A binder for this site on 2-amino-4-hydroxy-6-hydroxymethyldihydropteridine diphosphokinase, from a Chloroflexota bacterium, must fit a surface made largely of loops, where nonpolar side chains lie among charges and exposed backbone. Covering the nonpolar parts risks depriving their polar neighbours of water without offering a hydrogen bond in return. All structures and binding effects described here come from computation, and none from measurement.

The target sequence is MSDLYRIFLNIGSNIQPERNLPQAIDLLRRYGQVQAVSTAWESHAIGMNGPNFLNACVLLETSILPDKFKEQVIVPVETDLRRVRNENKNAPRTIDIDIVMTDGTPANLHLWDHAFVIVPMAELIPEFVHPVTREKLSRTAKSIRSQVWIIERPEILKYSS

The starting design, a 63-residue minibinder, is MKASQLLTGVKRNAKRLEKAIKEFEEKGDKKSKKKVESYAVNFDALVETFQIALEKELEEKNQ

The predicted pose of the binder on its target:
Amino acid sequence: MSDLYRIFLNIGSNIQPERNLPQAIDLLRRYGQVQAVSTAWESHAIGMNGPNFLNACVLLETSILPDKFKEQVIVPVETDLRRVRNENKNAPRTIDIDIVMTDGTPANLHLWDHAFVIVPMAELIPEFVHPVTREKLSRTAKSIRSQVWIIERPEILKYSS
Amino acid sequence: MKASQLLTGVKRNAKRLEKAIKEFEEKGDKKSKKKVESYAVNFDALVETFQIALEKELEEKNQ
Repeated sequence: MSDLYRIFLNIGSNIQPERNLPQAIDLLRRYGQVQAVSTAWESHAIGMNGPNFLNACVLLETSILPDKFKEQVIVPVETDLRRVRNENKNAPRTIDIDIVMTDGTPANLHLWDHAFVIVPMAELIPEFVHPVTREKLSRTAKSIRSQVWIIERPEILKYSS
Repeated sequence: MKASQLLTGVKRNAKRLEKAIKEFEEKGDKKSKKKVESYAVNFDALVETFQIALEKELEEKNQ
């Protein structure tokens, strides 16, 4: 009998993101049940000249312990997609996967200020109360969207059934 | 999200807060106090989310 964890992930890419985002989600299915996927959102690369990013959020239900999730899931998935890794934080990235929240615990509150995180999170859990703004995510996302360039790309993660 | 799904998270966050309080009692420093305060703020927001979910479910049951 193992516990199940509900983990919200943000996945982002600025290298062939129309290919790499769907592939990352498919790889995540190896590690649990993908219960929800946001649409993809396009935004400008911050702090560098480079291609725009696509980001999406995913809800994964898994028996993998949150403390081991980065090493057992995130690193293997990022490695499988042959991401370019170097110490320059501004280098182009094949795929980045960040934990946004585990079972109602934000992994890192600084992520909760970014449009490319909050906008797709609000798609998945619009009534969740933001721990800093104390508003529903739908209201926080609407406010953030008015301040930055971010465009929905619904065709990127569309599945036909 | 359903209130029952959020309750699992509420329980886990209460345990995190309890652990942070014990750490503060042992260390008594500014960093450990700040961790308690941060976890408490998050816990409060999560309980509010739980209450929103519970109220929505009550409304659905009364239809």

The binder's first helix faces the target's Leu4, Asp103 and Thr105, while its second runs along the target's loop from Glu127 to Lys136. Each step is compared with the parent sequence, the best design so far. Mutations are always in the binder.

The first step puts lysine in place of Arg12 in the first helix, with glutamate in place of Asp44 and valine in place of Ala45 in the second. Predicted affinity falls sharply. Lys12 keeps the bonds to the target's Leu4 backbone and Asp103 but no longer rests against its Tyr5, and Glu44 preserves a salt bridge to the target's Arg134. The bulkier Val45 reaches the target's Phe128, which the binder's Leu46 loses. Crowding is plausible, though no single mutation can be blamed.

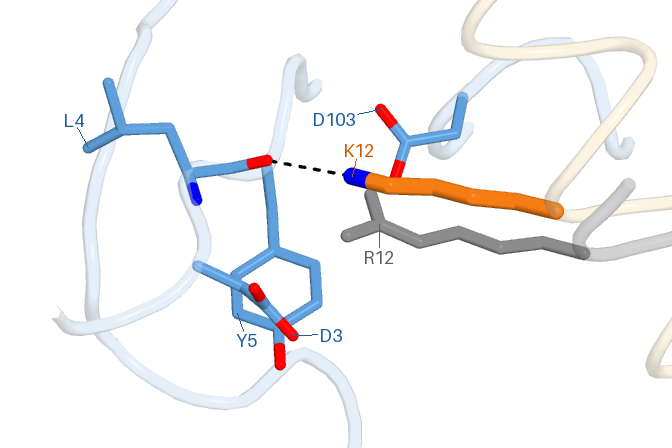
Lysine in place of Arg12 near the target's Leu4, Tyr5 and Asp103, with the old side chain gray, the new one orange and target residues blue. Dashes in these pictures mark polar contacts in a single prediction; the text goes by what most predictions agree on, which may be fewer bonds.

With serine in place of Ala45 and glutamine in place of Lys56, both in the second helix, the design is expected to be a weaker binder. Ser45 gains a hydrogen bond to the target's Val129 backbone, but neutral Gln56 gives up a salt bridge to the target's Glu127, and the binder's Leu46 again leaves the target's Phe128. The new bond apparently cannot offset these losses.

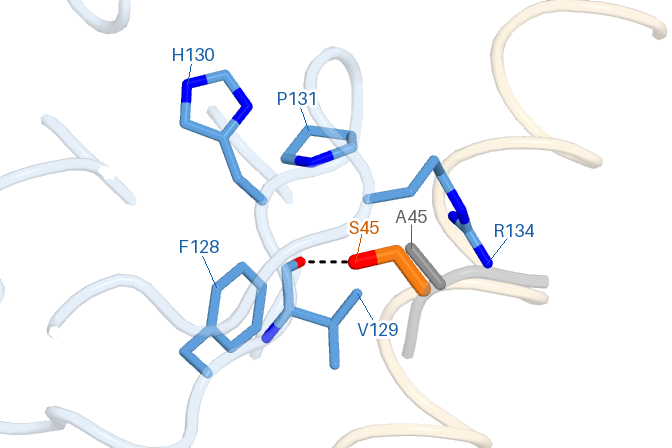
Serine in place of Ala45, beside the target's Val129, Pro131 and Arg134.

Alanine in place of Val41 and isoleucine in place of Thr49, on the same helix, make the modelled interface deteriorate severely. No reliable binding arrangement emerges. Val41 only grazes the target, whereas Thr49 lies against the target's Phe128 and hydrogen-bonds to its Val129 backbone. Isoleucine has no hydroxyl for that bond, making it the likelier cause.

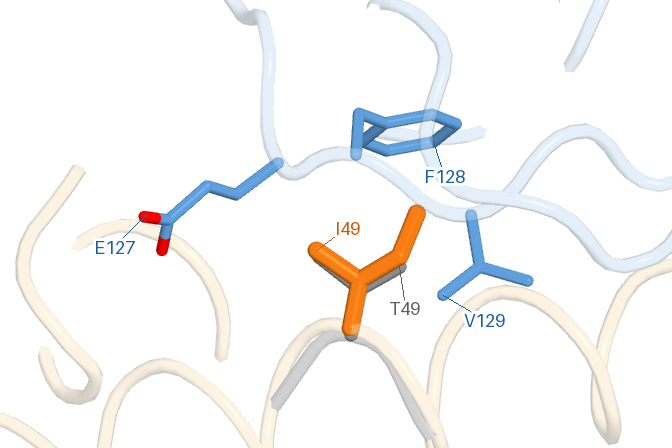
Isoleucine in place of Thr49, laid onto the earlier pose beside the target's Phe128 and Val129.

Serine in place of Asn42, in the second helix, makes predicted affinity rise. Both side chains touch the target's Pro106, but the binder's Arg16 now hydrogen-bonds to the target's Thr105 and Thr102 backbone, and its Val41 meets the target's Pro131. The smaller residue may let the helices settle closer. This design becomes the parent sequence.

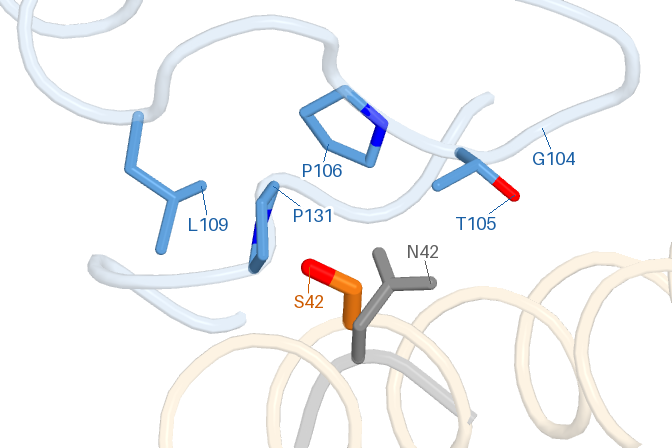
Serine in place of Asn42, near the target's Thr105 and Pro106.

Proline in place of Asp44, together with isoleucine in place of Leu46, leaves predicted affinity about level. Ile46 covers the target's Gly104 and Phe128 as leucine does. Pro44 forfeits the salt bridge to the target's Arg134, suggesting that this pairing contributes little. Neither mutation is kept.

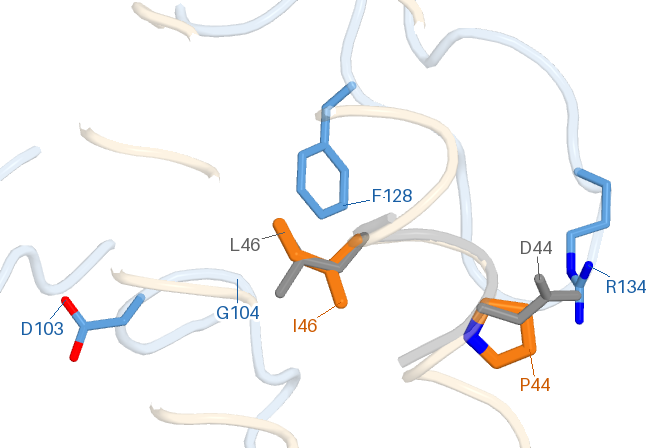
Isoleucine in place of Leu46 and proline in place of Asp44, with the target's Gly104, Phe128 and Arg134.

The next step puts leucine in place of Ala20 in the first helix, with lysine in place of Tyr39 and isoleucine in place of Val41 in the second. The modelled interface improves. Lys39 hydrogen-bonds to the target's Thr105, where tyrosine has no lasting contact, and the binder's Ser42 and Leu46 also close on that threonine, although Arg16 loses its new hydrogen bonds. Ile41 stays on the target's Pro131, and Leu20 remains clear of the target. The credit cannot be divided, and all three enter the parent sequence.

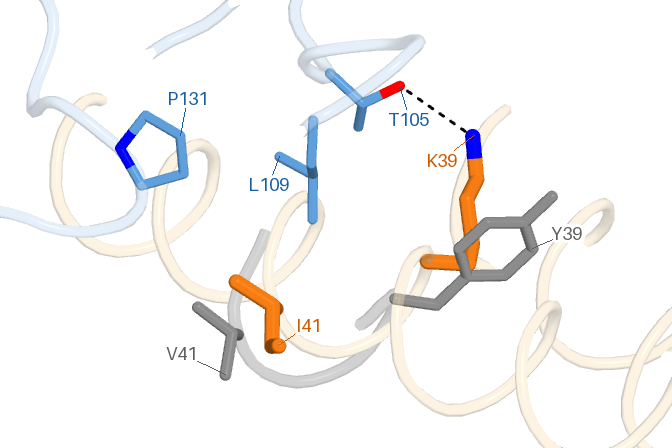
Isoleucine in place of Val41 and lysine in place of Tyr39, by the target's Thr105, Leu109 and Pro131.

Alanine in place of Lys39, isoleucine in place of Glu48 and tyrosine in place of Lys56, all in the second helix, give what is expected to be a much weaker binder. Ala39 cannot bond to the target's Thr105, and Tyr56 finds no stable partner. Glu48 lies on the target's Val129 while pairing with its Arg134, and isoleucine scarcely reaches either. The lost polar contacts probably add up.

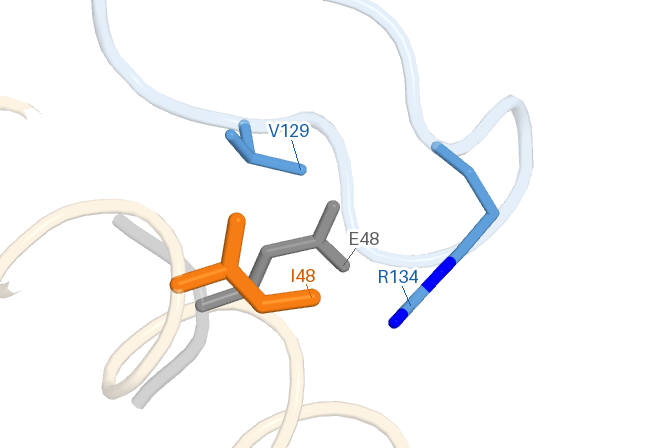
Isoleucine in place of Glu48, facing the target's Val129 and Arg134.

With glycine in place of Ser42 and leucine in place of its neighbour Phe43, predicted affinity rises. Both new residues only brush the target, so their own contacts do not explain the gain. The binder's Leu46 and Ile52 now rest on the target's Phe128 and Lys136 respectively, perhaps because reduced bulk lets the helix seat better. Both mutations join the parent sequence.

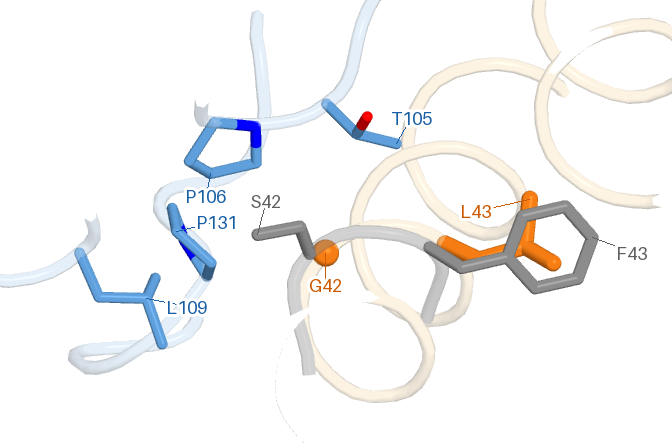
Glycine in place of Ser42 and leucine in place of Phe43, near the target's Thr105 and Pro106.

Glutamine in place of Lys39 and serine in place of Gly42 leave the modelled interface about as good as before. Ser42 regains contact with the target's Pro106, while Gln39 lacks the bond to its Thr105, and the binder's Asn13 and Arg16 lose bonds to its Asp103. The contacts do not show why these losses cost so little. The parent sequence stands.

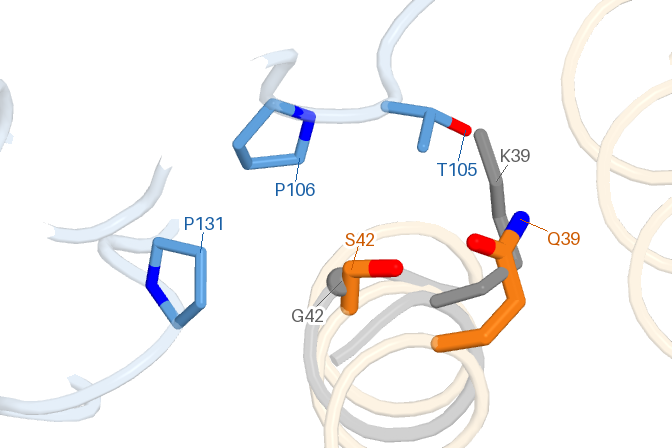
Serine in place of Gly42 and glutamine in place of Lys39, with the target's Thr105 and Pro106.

Lysine in place of Arg12, leucine in place of Ile41 and glycine in place of Ala45 cause a steep fall in predicted affinity. Lys12 again keeps the polar bonds but misses the target's Tyr5, which arginine's broad, flat end can cover. Leu41 and Gly45 largely surrender the packing on the target's Leu109, Val129 and Pro131. Any of these losses could contribute.

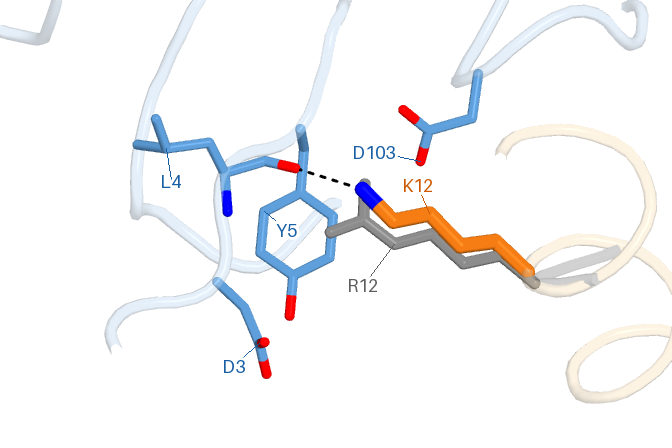
Lysine in place of Arg12, beside the target's Leu4, Tyr5 and Asp103.

Glutamate in place of Asp44, on its own, barely moves predicted affinity and is not kept. Either acid reaches the target's flexible Arg134. The fall in the first step therefore more probably arises at position 12 or 45.

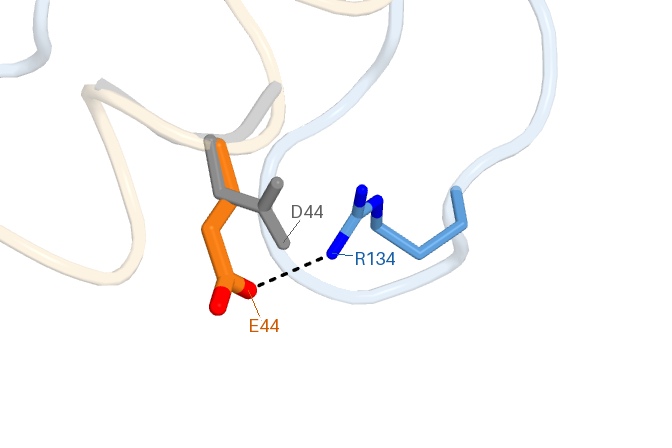
Glutamate in place of Asp44, opposite the target's Arg134.

Tryptophan in place of Gln5, early in the first helix, and leucine in place of Lys39 give a design expected to bind about as well as the parent sequence, which is retained. Trp5 lies against the target's Arg6, and Leu39 exchanges a hydrogen bond for packing on the target's Thr105. Lost contacts at the binder's Ile41 and Ile52 may cancel any gain.

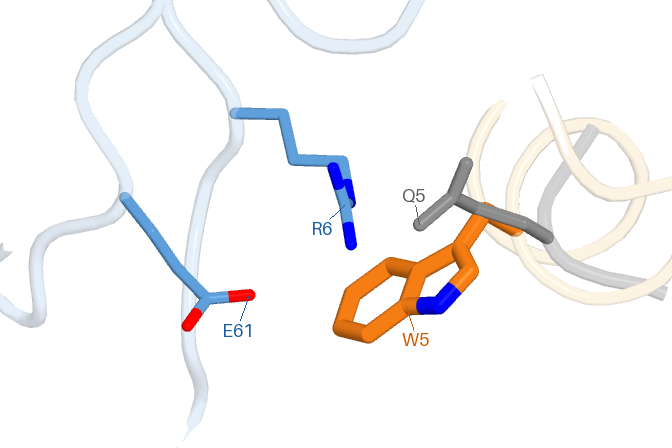
Tryptophan in place of Gln5, near the target's Arg6 and Glu61.

With asparagine in place of Leu43 and leucine in place of Glu48, the modelled interface deteriorates. Position 43 stays marginal to the interface. Leu48 still covers the target's Val129 but cannot pair with its Arg134, and the binder's Leu46 slips off the target's Phe128. Both nonpolar replacements of Glu48 thus accompany predicted losses, suggesting that its charge matters.

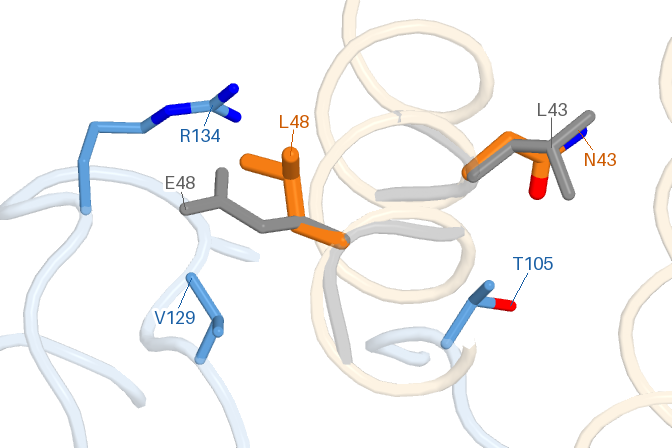
Leucine in place of Glu48 and asparagine in place of Leu43, with the target's Thr105, Val129 and Arg134.

Valine in place of Thr49 makes predicted affinity fall drastically, and no dependable pose is found. Valine has nearly threonine's shape, with a methyl where the hydroxyl would be. The likely cause is that the target's Val129 backbone loses its hydrogen-bond partner.

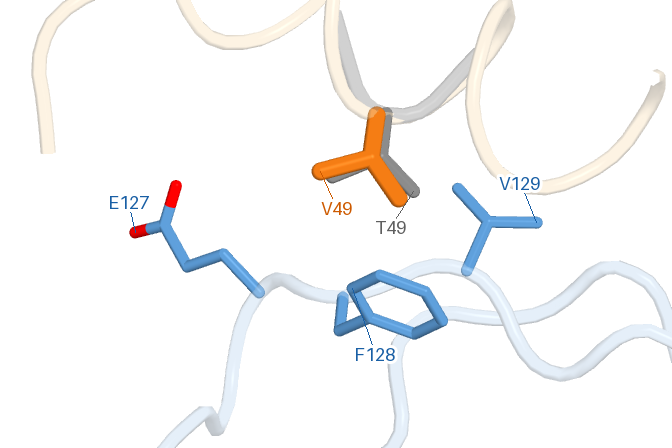
Valine in place of Thr49, laid onto the earlier pose beside the target's Phe128 and Val129.

Alanine in place of Gly9 in the first helix, valine in place of Ala45 and serine in place of Thr49 yield what is expected to be a far weaker binder. Ala9 hardly meets the target, and Ser49 keeps the backbone hydrogen bond. Val45 touches more of the target's loop than alanine does, yet the binder's Ile41 and Arg12 lose packing. Added bulk may be prising the surfaces apart.

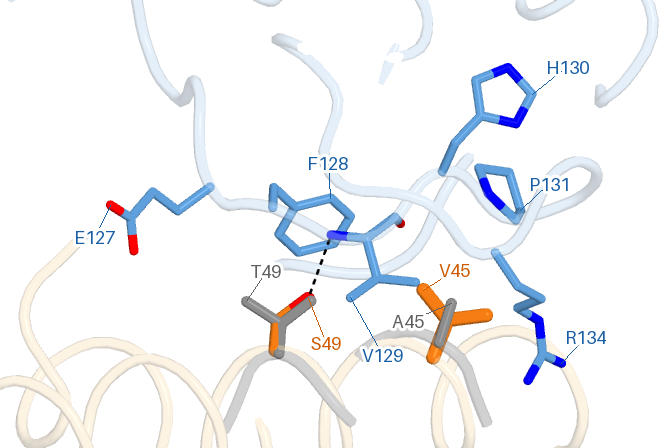
Valine in place of Ala45 and serine in place of Thr49, along the target's Phe128, Val129 and Pro131.

Serine in place of Thr49, taken alone, leaves predicted affinity essentially unchanged and is not carried forward. Serine still touches the target's Phe128 and bonds to its Val129 backbone. Set beside the valine result, this implies that the hydroxyl matters and the methyl is dispensable. It also points to Val45 or Ala9 in the preceding step.

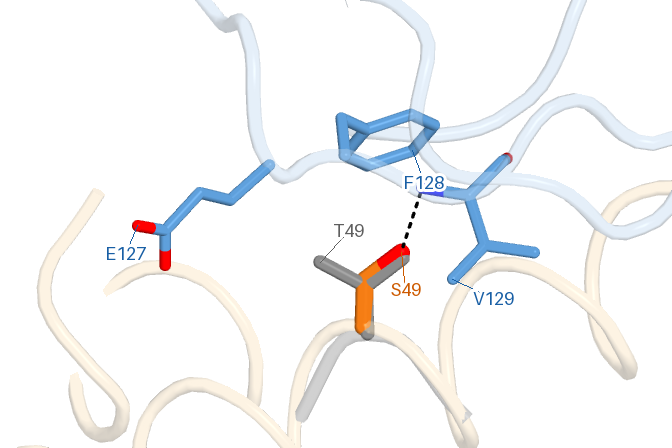
Serine in place of Thr49, next to the target's Glu127, Phe128 and Val129.

When serine stands in place of Asn13 in the first helix, predicted affinity falls. Asparagine's amide links the target's Asp103 backbone and Thr105, whereas the shorter serine bonds only to Thr105. The binder's Arg16 also loses its salt bridge to the target's Asp103, so the amide may organise the surrounding network.

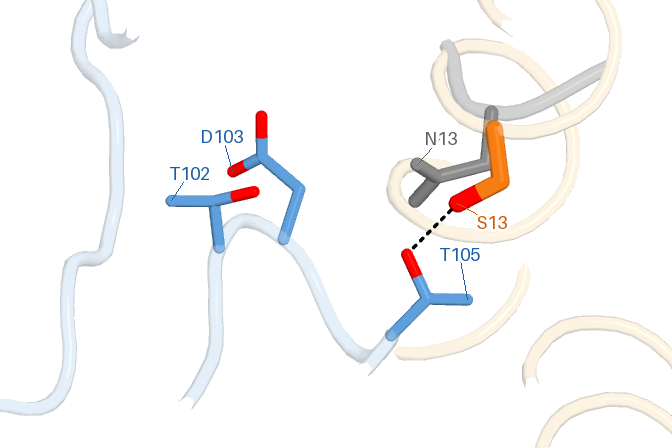
Serine in place of Asn13, near the target's Asp103 and Thr105.

Glutamate in place of Gln5, glycine in place of Asp44 and serine in place of Thr49 neither improve nor degrade the modelled interface appreciably. Glu5 gains a salt bridge to the target's Arg6, Gly44 loses one to its Arg134, and Ser49 preserves the backbone bond. The changes may balance, or both bridges may be worth little. The parent sequence is unchanged.

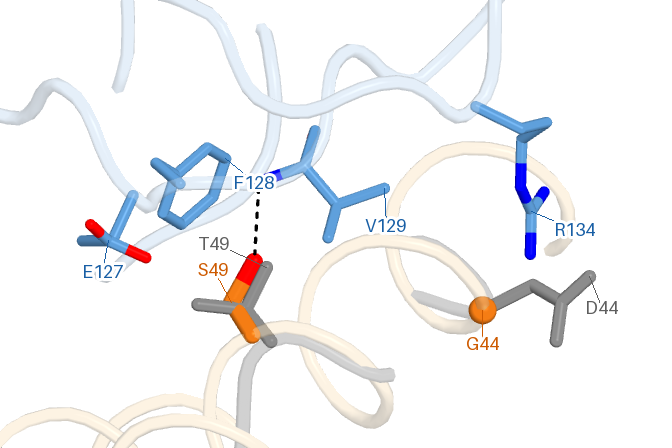
Serine in place of Thr49 and glycine in place of Asp44, with the target's Phe128, Val129 and Arg134.

With glutamate in place of Arg12 and methionine in place of Leu43, the modelled interface deteriorates greatly. The binder adopts a different pose, in which Glu12 has no persistent contact and Met43 lies against the target's Asp103. Repulsion between that aspartate and Glu12, replacing a salt bridge, is a plausible cause.

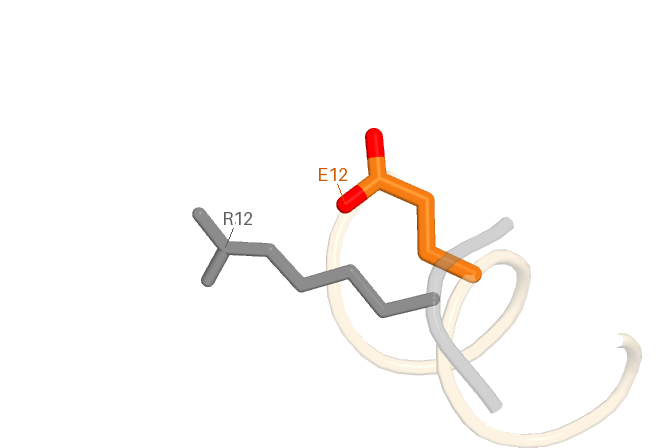
Glutamate in place of Arg12, with the old binder laid onto the new pose and no target residue near enough to draw.

The best design comes from the eighth step and carries Leu20, Lys39, Ile41, Gly42 and Leu43. Its interface is modelled with confidence, and it is expected to be a much stronger binder than the starting design.

Its sequence is MKASQLLTGVKRNAKRLEKLIKEFEEKGDKKSKKKVESKAIGLDALVETFQIALEKELEEKNQ

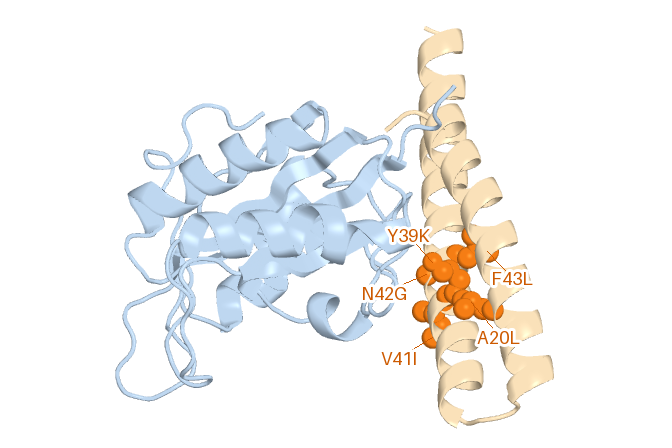
The final complex, with the target pale blue, the binder pale orange and side chains that differ from the start as orange spheres.

The predictions most clearly favor a small hydroxyl side chain at binder position 49, to meet the target's Val129 backbone, and the amide of Asn13, to link the target's Asp103 and Thr105. On evidence from combined mutations, they also favor Arg12 against the target's Leu4, Tyr5 and Asp103, Glu48 opposite its Arg134, and alanine at position 45 against its Val129 and Pro131. Nonpolar side chains at binder positions 41 and 46 supply packing, Lys56 pairs with the target's Glu127, and position 42 does best with glycine or serine. Positions 5, 39 and 44 appear tolerant. The changes to avoid, by these predictions, are nonpolar replacements at 48 or 49, a shorter side chain at 13, lysine or an acid at 12, and either added bulk or glycine at 45.